# Side-chain preferences at an antibody interface with Arabidopsis VPS39

The starting design was an antibody Fv that sat across a patch of loops and strands on vacuolar sorting protein 39 (VPS39) from Arabidopsis thaliana. All structures and outcomes described here were predicted rather than measured, and real binding may differ.

Target sequence: PARIDAVESYGSKLFAGCYDGSLRIYSPPESSASDPSELHQETYVLEKTVAGFSKKPIVAMEVLASRELLLSLSESIAFHGLPNLETVAVITKAKGANAYSWDDRRGFLCFSRQKRVCVFKHDGGGGFVEVRDYGVPDTVKSISWCGENICLGIKKEYVILNTANGTLSEVFPSGRVAPPLVISLPSGELILGKENIGVFVDQNGKLLQTERICWSEAPTSIVIQNPYAIALLPRRVEVRLLRSPYPLIQTIVLQNIRRLVKSNNAV

Starting design: VH: QITLKESGPTLVKPTQTLTLTCTVSGFSLSSYYVHWIRQPPGKALEWLGVIFTGGGTKYNAAFMSRLTITKDNSKNQVVLTMNNMDPVDTATYYCARDYYDWPGAYYYFDYWGQGTLVTVSS VL: DIQMTQSPSSLSASVGDRVTITCKASQDIDNYVAWYQQKPGKAPKLLIYDASNLETGVPDRFSGSGYGTDFTFTISSLQPEDIATYFCQQYDDLPLTFGQGTKLEIK

Structure prediction before any mutation:
């Protein structure tokens, strides 16, 4: 079986993006749970394999449910229609992109490639139109929309890129242990990593002085599955309730996880 | 009013395990990182490791195979455990508070304990 | 690991003298340098952070400067109570590392 690098849910189904470029679709098991109570995880059954979904490993995916689209990051950024997975668009300029952020309210896509940040807009007819292209002083490590502006993790700091004029404003230096990590919330707020602490920024780019989420150590990735924040740490996964004081709900000890992905599974 | 105080044995034999306790007052271990640092006689300070507010740790690679730092927030205690002590580990051992200013820690130290000399000899 | 090379290793000066101590980092560490004063039998006391910022309660005769790899610590007019060993510390990267110290004595 192929290594899974990205996971996303659509309705009751689970989509898995694989290293070999295939997309696997899993369905939940029968509703009757005759398993012992010692195991609380449901075992999904493979329903379908779409061989050749992409030529390169699928490293990230996002279901855009309101638009019936699947966004994937592999060699480039591509959009497929749901449920049939027909190709809707491929963003040619995004070849080699390392990170992206989707603003569902406006239909805007931003992505980073080396020292560039590019913005595209969905035109309503199934295509995408380039809006702007910005130069930045270093390789972008993490990216997310912040209102109509863009928050970037560059080098060892967080900055806000003003999309109107291309200027950068410093937010704060990141940490010494981990590279910058920017995570968007459904509210439009962001979580910025500083070592083991997640710092909140409102949708206007202002730091929230009293809001923080505290992990046992610096996460390498964080996934928001409302009402939970799920953090991958060096040797474990921590799940916290995304409401102050962000109590720890669950710890999962792990031997060999490479990446967390967003999931709509019931928890 | 902020204090840190190291306590534990002052004499340890080679191969034995050292356990030192740092008792803090005037601040919460849920809000500040605490580090262990040692100073061999006549030599530079050596950083041993840090324990984060969430309980995870990061150690100096030179010591990580035999070093453990733990804490108990309710007891205001941070504990250093160092296995397989050797005469070269003779040093004054300090715990120190990481400077904190929102949004986080800065990795320099605004308060130190008085230190405790640990001698490793037979 | 980032090495911090401090000089001189010892220094003797008279009350009222200007004293200068240097630290050189083995790589660019921006301004992530702190300076400490350590009196005999006591723990270090923070004097300077971010290379040039004075910690609260520290007399203004102490100062620091530098960026990149070369850093300077200065006492503008030496006082009798300044007898101590002085250390730099980098905090650009882990492990945290310290200069070997400069022992300052009064003539």
């Amino acid at each position: 079986p192929a290594r899974i690098d990205a996971v996303e849910s659509y309705g009751s189904k689970l989509f898995a993006g694989c290293y070999d470029g295939s997309l696997r679709i899993y369905s939940p098991p029968e509703s009757s749970a005759s398993d012992p109570s010692e195991l609380h995880q449901e075992t999904y059954v493979l329903e379908k394999t779409v061989a050749g979904f992409s030529k390169k490993p699928i490293v990230a995916m996002e279901v855009l449910a309101s638009r019936e689209l699947l966004l994937s990051l592999s060699e480039s950024i591509a959009f497929h229609g749901l449920p049939n997975l027909e190709t809707v668009a491929v963003i040619t300029k995004a070849k080699g992109a390392n990170a992206y952020s989707w603003d569902d309210r406006r239909g805007f896509l931003c992505f980073s490639r080396q020292k560039r940040v590019c913005v595209f807009k969905h035109d309503g007819g199934g295509g995408f139109v380039e809006v702007r292209d910005y130069g930045v002083p270093d390789t972008v490590k993490s990216i997310s929309w912040c209102g109509e502006n863009i928050c970037l993790g560059i080098k060892k700091e967080y900055v806000i890129l003003n999309t109107a004029n291309g200027t950068l404003s410093e937010v704060f230096p990141s940490g010494r242990v981990a590279p910058p990590l920017v995570i968007s919330l459904p509210s439009g707020e962001l979580i910025l990593g500083k070592e083991n602490i997640g710092v909140f920024v409102d949708q206007n780019g202002k730091l929230l002085q009293t809001e923080r989420i505290c992990w046992s150590e610096a996460p390498t990735s964080i996934v928001i599955q409302n009402p939970y924040a799920i953090a991958l740490l060096p040797r474990r996964v921590e799940v916290r309730l995304l409401r102050s004081p962000y109590p720890l709900i669950q710890t999962i000890v792990l031997q060999n996880i490479r990446r967390l992905v967003k999931s709509n599974n019931a928890v | 009013q902020i204090t840190l105080k190291e306590s534990g044995p002052t004499l340890v034999k080679p191969t034995q395990t050292l356990t030192l306790t740092c008792t803090v007052s005037g601040f919460s271990l849920s809000s500040y990182y605490v580090h262990w640092i040692r100073q061999p006689p006549g030599k530079a300070l050596e950083w041993l490791g840090v324990i984060f507010t969430g309980g995870g740790t990061k150690y100096n690679a030179a010591f990580m195979s035999r070093l453990t730092i733990t804490k108990d927030n309710s007891k205001n205690q941070v504990v250093l455990t160092m296995n397989n002590m050797d005469p070269v580990d003779t040093a004054t051992y300090y715990c120190a508070r990481d400077y904190y200013d929102w949004p986080g820690a800065y990795y320099y130290f605004d308060y130190w304990g008085q230190g405790t000399l640990v001698t490793v000899s037979s | 690991d980032i090495q911090m090379t401090q000089s001189p290793s010892s220094l003797s000066a008279s009350v009222g003298d200007r004293v200068t101590i240097t630290c050189k980092a083995s790589q660019d560490i921006d301004n992530y340098v702190a300076w400490y004063q350590q009196k005999p039998g006591k723990a270090p006391k923070l004097l300077i952070y971010d290379a040039s910022n004075l910690e609260t309660g520290v007399p203004d005769r102490f100062s620091g400067s530098g960026y990149g790899t070369d850093f300077t610590f200065t006492i503008s007019s030496l006082q009798p109570e300044d007898i101590a060993t002085y250390f730099c510390q980098q905090y650009d990267d882990l492990p945290l590392t310290f200069g070997q110290g400069t022992k300052l004595e009064i003539k």

Heavy- and light-chain residues carry the prefixes H: and L:, and target residues carry none. Numbering is sequential along each chain.

In CDR-H2, H:Phe52 rested against Val177, Asn196 and Glu217, while H:Gly56 formed a backbone-to-backbone hydrogen bond with Ser216. H:Thr53 hydrogen-bonded to Asn196, as did H:Tyr33 of CDR-H1. In CDR-H3, H:Tyr100 hydrogen-bonded to Arg212, H:Trp102 lay against Leu207, Gln209 and Arg212, H:Pro103 covered Phe172 and Val199, and H:Tyr107 met Arg176 and Glu195. The light chain reached Arg176 through L:Tyr91 and L:Asp92, the latter also forming a salt bridge with Lys156.

## 1. H:F52M

Methionine replaced H:Phe52, whose ring touched Val177, Asn196 and Glu217. Predicted affinity was classed as compromised relative to the starting design.

The model could not place this variant with confidence. A flexible thioether probably supported these target loops less well than a flat, rigid ring.

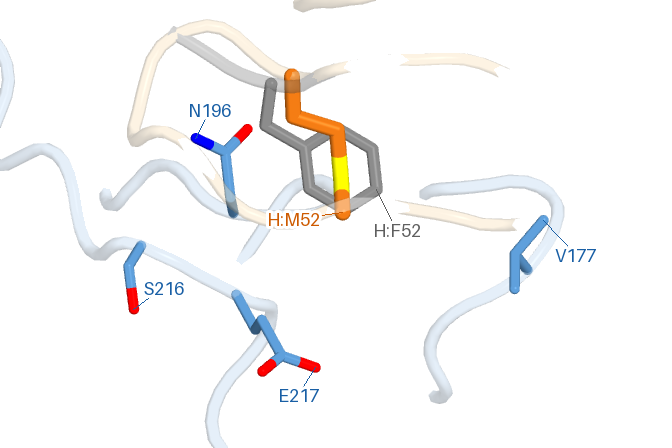
H:F52M, with the old side chain in gray, the new one in orange, and target residues Val177, Asn196, Ser216 and Glu217 in blue. Each close-up shows one of several predicted models, with close polar atoms joined by dashes; the text follows the consensus of the predictions, so the two can differ.

## 2. H:G56E

This swap put glutamate at H:Gly56, which had bonded to the backbone of Ser216. When it was introduced, the predicted verdict for binding was impairment, and glycine was retained.

No reliable pose emerged. A long acidic side chain may have crowded the backbone contact or been repelled by nearby Glu217.

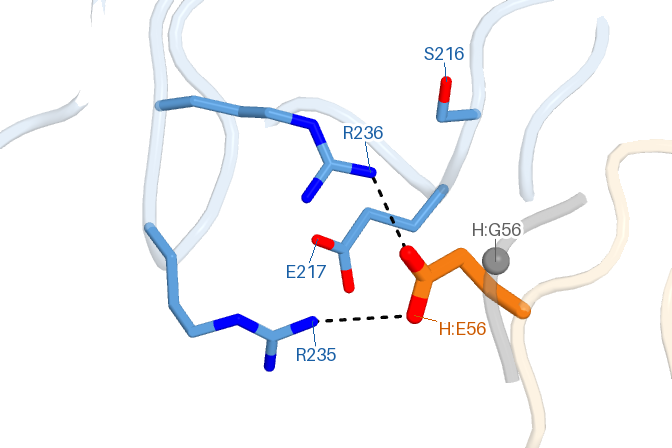
H:G56E with target residues Ser216, Glu217, Arg235 and Arg236.

## 3. H:F52Q

Glutamine took the place of H:Phe52 against Val177, Asn196 and Glu217. The change was computed to be destabilizing for binding, so the starting design remained the running best.

The new contacts were uncertain. Although an amide can hydrogen-bond to polar neighbours, this result and that for methionine suggested that the site valued a broad packing surface more.

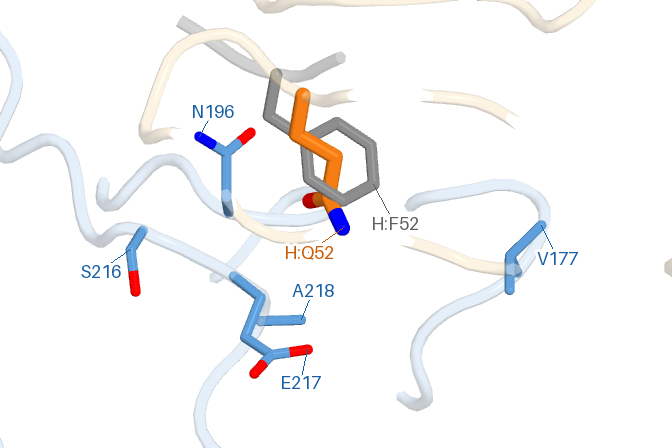
H:F52Q with target residues Val177, Asn196, Ser216, Glu217 and Ala218.

## 4. H:F52W

Tryptophan was substituted for the same phenylalanine, beside Val177, Asn196 and Glu217. The H:F52W form was predicted to grip the target far more tightly, and it became the running best.

The indole kept those contacts and extended to Glu195 and Ala218. Elsewhere, H:Trp102 traded packing against Gln209 for Phe172, H:Pro103 reached Lys194, and L:Tyr91 lost its backbone hydrogen bond to Arg176. The larger ring system probably spanned the neighbouring target loops more completely while preserving the rigidity of phenylalanine.

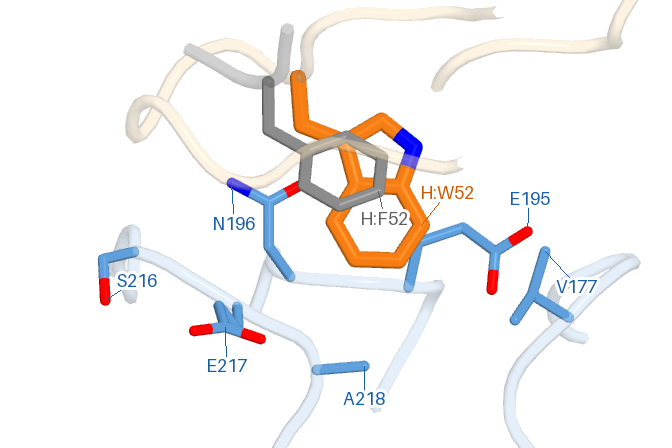
H:F52W with target residues Val177, Glu195, Asn196, Ser216, Glu217 and Ala218.

## 5. H:Y107H

Histidine replaced H:Tyr107, which lay against Arg176 and Glu195 and hydrogen-bonded to the latter. The model's verdict was greatly reduced binding compared with the running best, and the swap was dropped.

The variant had no dependable pose. Histidine is shorter than tyrosine and may have been unable to reach Glu195 while still covering Arg176.

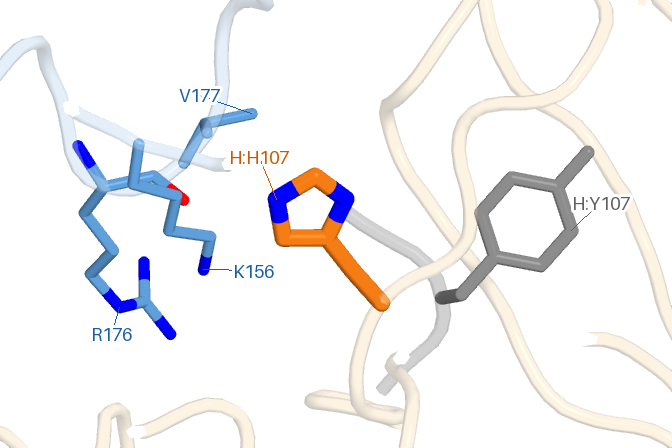
H:Y107H, with the old binder laid onto the new pose, and target residues Lys156, Arg176 and Val177.

## 6. L:L94W

In CDR-L3, L:Leu94 touched Val177 and was changed to tryptophan. With L:L94W in place, the target was predicted to be engaged far worse than by the running best, so leucine stayed.

The binding geometry was unresolved. Since H:Trp52 already leaned on Val177, there may have been no room for another bulky ring.

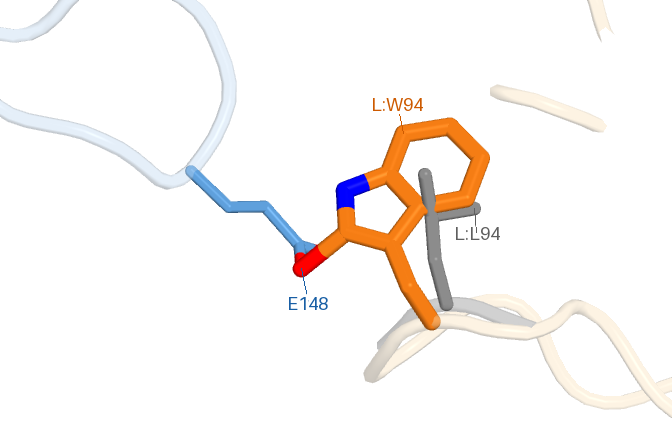
L:L94W, with the old binder superposed on the new pose, and target residue Glu148.

## 7. H:G54N

Asparagine replaced H:Gly54 of CDR-H2, which only grazed Asn196, Cys214, Trp215 and Ser216. Expected affinity was classed as severely compromised, leaving the running best unchanged.

No trustworthy contacts could be assigned. Glycine may have allowed a tight turn, or a close approach to the target, that asparagine could not accommodate.

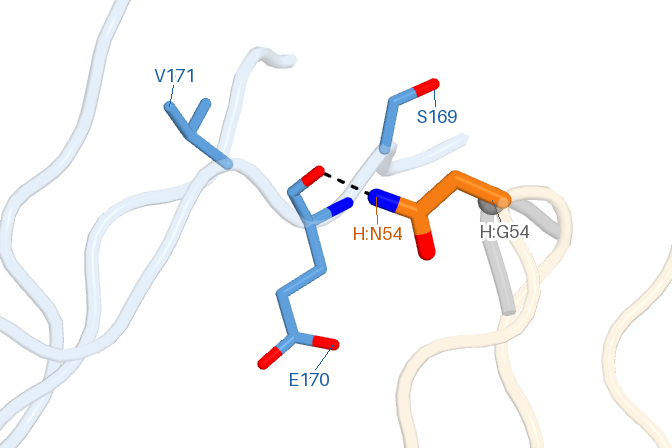
H:G54N, with the old binder overlaid on the new pose, and target residues Ser169, Glu170 and Val171.

## 8. H:A105V

In CDR-H3, H:Ala105 made only glancing contact with Lys194 and was swapped for valine. Once valine was introduced, the predicted verdict for binding was a large improvement, and the swap joined H:F52W in the running best.

H:Val105 packed against Lys194 and hydrogen-bonded to it through the binder's backbone. The backbone of H:Ser31 gained a hydrogen bond to Arg212, and H:Trp102 reached Val201 and Thr210. The branched side chain plausibly covered the aliphatic stretch of the lysine and helped to seat the whole loop.

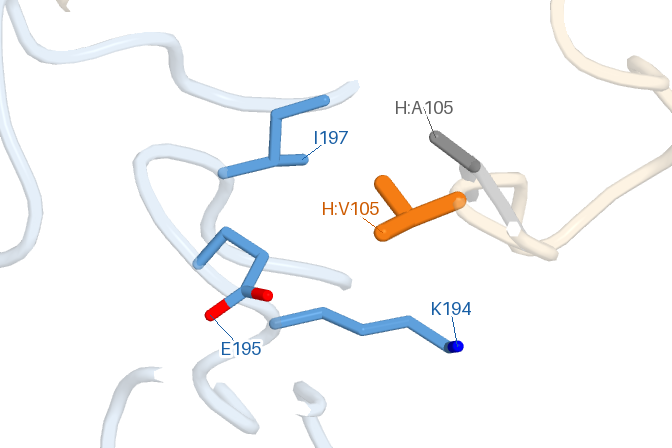
H:A105V with target residues Lys194, Glu195 and Ile197.

## 9. H:K58I and H:V105D

Isoleucine replaced H:Lys58, which touched Val177 from CDR-H2, and aspartate replaced H:Val105 against Lys194. The combined change was computed to be strongly destabilizing for binding relative to the running best, and neither swap was kept.

The pose was uncertain, and the effects of the swaps could not be separated. Aspartate might have paired with Lys194, but it sacrificed nonpolar surface and brought negative charge near Glu195. Isoleucine removed a positive charge near Glu217, which may also have been costly.

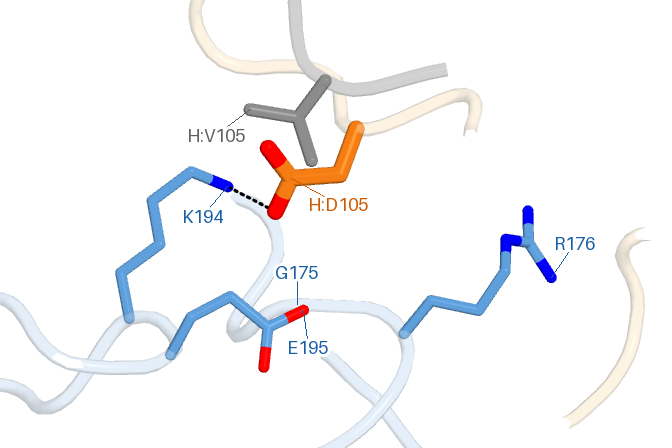
H:V105D, with the old binder laid onto the new pose, and target residues Gly175, Arg176, Lys194 and Glu195.

## 10. H:G56S and H:K58R

Serine replaced H:Gly56 at the Ser216 backbone, and arginine replaced H:Lys58 beside Val177. This form was predicted to grip the target slightly more tightly than the running best, and both swaps were carried forward.

H:Ser56 hydrogen-bonded to the backbone of Ser216 and rested against Glu217. H:Arg58 maintained contact with Val177 and formed a salt bridge with Glu217, while H:Thr53 gained packing against Ile197. Fuller engagement of Glu217 may explain the small gain, although neither swap could be credited alone.

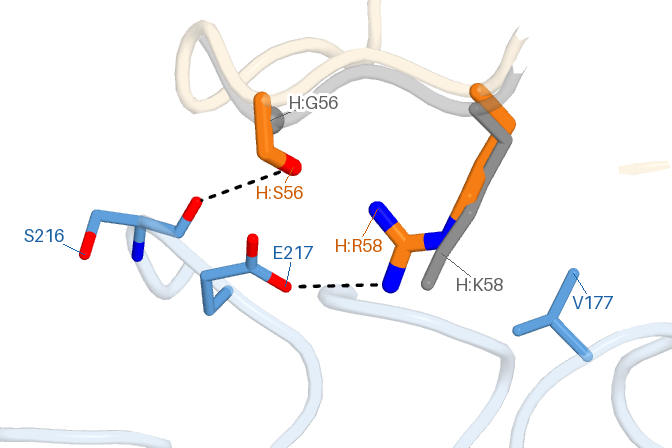
H:G56S and H:K58R with target residues Val177, Ser216 and Glu217.

## 11. H:T53R

Arginine was placed at H:Thr53, which hydrogen-bonded to Asn196 and touched Ile197. The computed verdict was sharply reduced binding against the running best, so threonine was kept.

The model found no convincing placement. A long, charged side chain probably could not fit where the compact threonine had met Asn196.

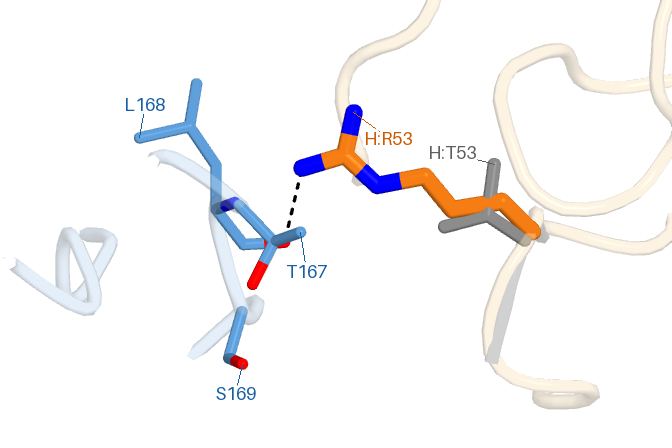
H:T53R, with the old binder superposed on the new pose, and target residues Thr167, Leu168 and Ser169.

## 12. H:W52L

Leucine replaced H:Trp52, which at this stage covered Val177, Glu195, Asn196 and Ala218. With H:W52L in place, modelled engagement of the target was far worse than for the running best, and tryptophan stayed.

Leucine retained only the contact with Asn196. Packing was also lost between H:Tyr33 and Glu195, H:Thr53 and Ile197, and H:Ser56 and Glu217. A new salt bridge from H:Arg58 to Glu195 and contacts of H:Trp102 with Glu211 and Arg212 did not compensate. As with methionine, hydrophobicity without a broad aromatic face appeared insufficient.

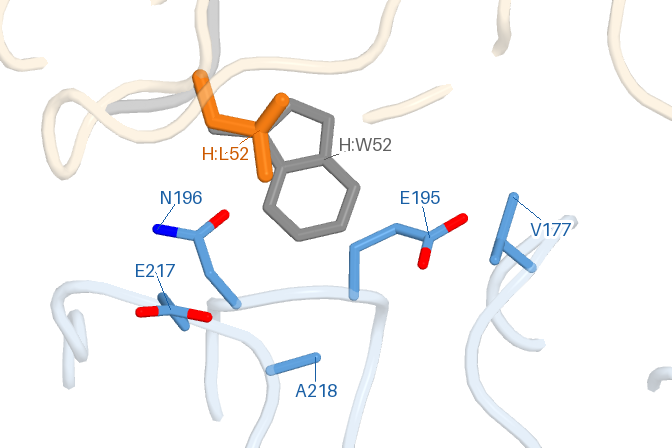
H:W52L with target residues Val177, Glu195, Asn196, Glu217 and Ala218.

## 13. H:S56Y

Tyrosine replaced H:Ser56, which bonded to the Ser216 backbone and touched Glu217. Predicted affinity was classed as heavily compromised, and the running best stood.

The resulting pose was too uncertain to interpret. Together with the glutamate result, this suggested that only small residues let CDR-H2 lie close to Ser216.

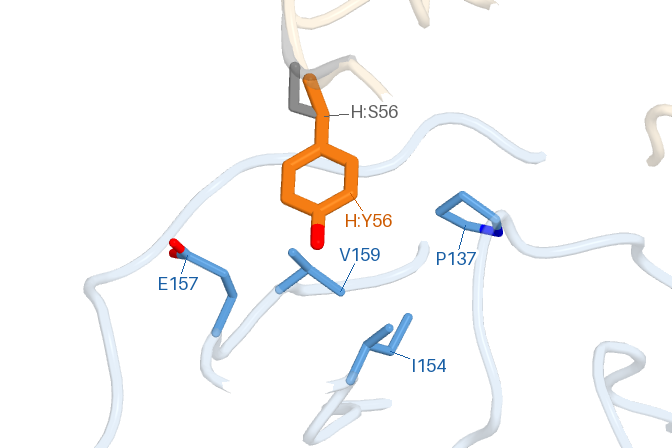
H:S56Y, with the old binder overlaid on the new pose, and target residues Pro137, Ile154, Glu157 and Val159.

## 14. H:T53V

Valine took the place of H:Thr53, the partner of Asn196 and Ile197. On its introduction, the predicted verdict for binding was severe impairment relative to the running best, and the swap was discarded.

No pose was well supported. Valine has nearly the shape of threonine but lacks its hydroxyl, so loss of the hydrogen bond to Asn196 was the likely cause.

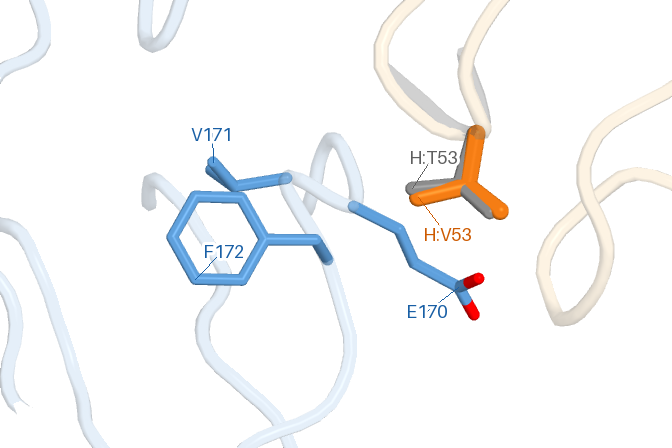
H:T53V, with the old binder laid onto the new pose, and target residues Glu170, Val171 and Phe172.

## The resulting design and the target's preferences

The best design overall was design 10, carrying H:F52W, H:G56S, H:K58R and H:A105V. It was predicted to bind far better than the starting design, and its interface was modelled with confidence.

Final design: VH: QITLKESGPTLVKPTQTLTLTCTVSGFSLSSYYVHWIRQPPGKALEWLGVIWTGGSTRYNAAFMSRLTITKDNSKNQVVLTMNNMDPVDTATYYCARDYYDWPGVYYYFDYWGQGTLVTVSS VL: DIQMTQSPSSLSASVGDRVTITCKASQDIDNYVAWYQQKPGKAPKLLIYDASNLETGVPDRFSGSGYGTDFTFTISSLQPEDIATYFCQQYDDLPLTFGQGTKLEIK

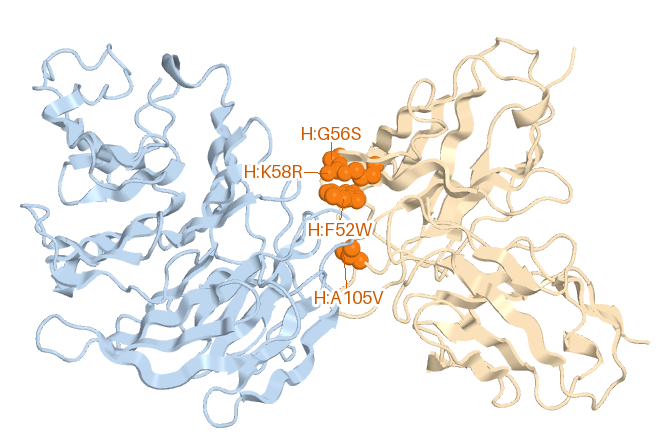
The whole final complex, with the target in pale blue, the binder in pale orange, and side chains that differ from the start as orange spheres.

The predictions most clearly favored a large aromatic side chain at H:52, spanning Val177, Glu195, Asn196 and Ala218, and a compact, branched nonpolar one at H:105 against Lys194. In CDR-H2 they also favored threonine at H:53 for bonding to Asn196 and glycine at H:54, with a slight preference for serine at H:56 and arginine at H:58 together beside Glu217. Tyrosine at H:107 and leucine at L:94 each outranked the one alternative tried.

Other parts of the modelled interface were never varied, so their needs could only be inferred. H:Trp102 and H:Pro103 supplied nonpolar surface to the patch formed by Phe172, Val199, Val201 and Leu207. H:Tyr33 and L:Tyr32 hydrogen-bonded to Asn196 and Glu157, respectively, and the acidic L:Asp92 and L:Asp93 paired with Arg176 and Lys156. L:Asp30 lay near the like-charged Glu157, a possible liability.

The predictions argued against non-aromatic residues at H:52, loss of the hydroxyl at H:53, a shorter ring at H:107, and bulk at H:54, H:56 or L:94. They also disfavored isoleucine at H:58 combined with aspartate at H:105. Overall, they favored fuller packing at H:52 and H:105, with small residues preserved where CDR-H2 ran close to the target.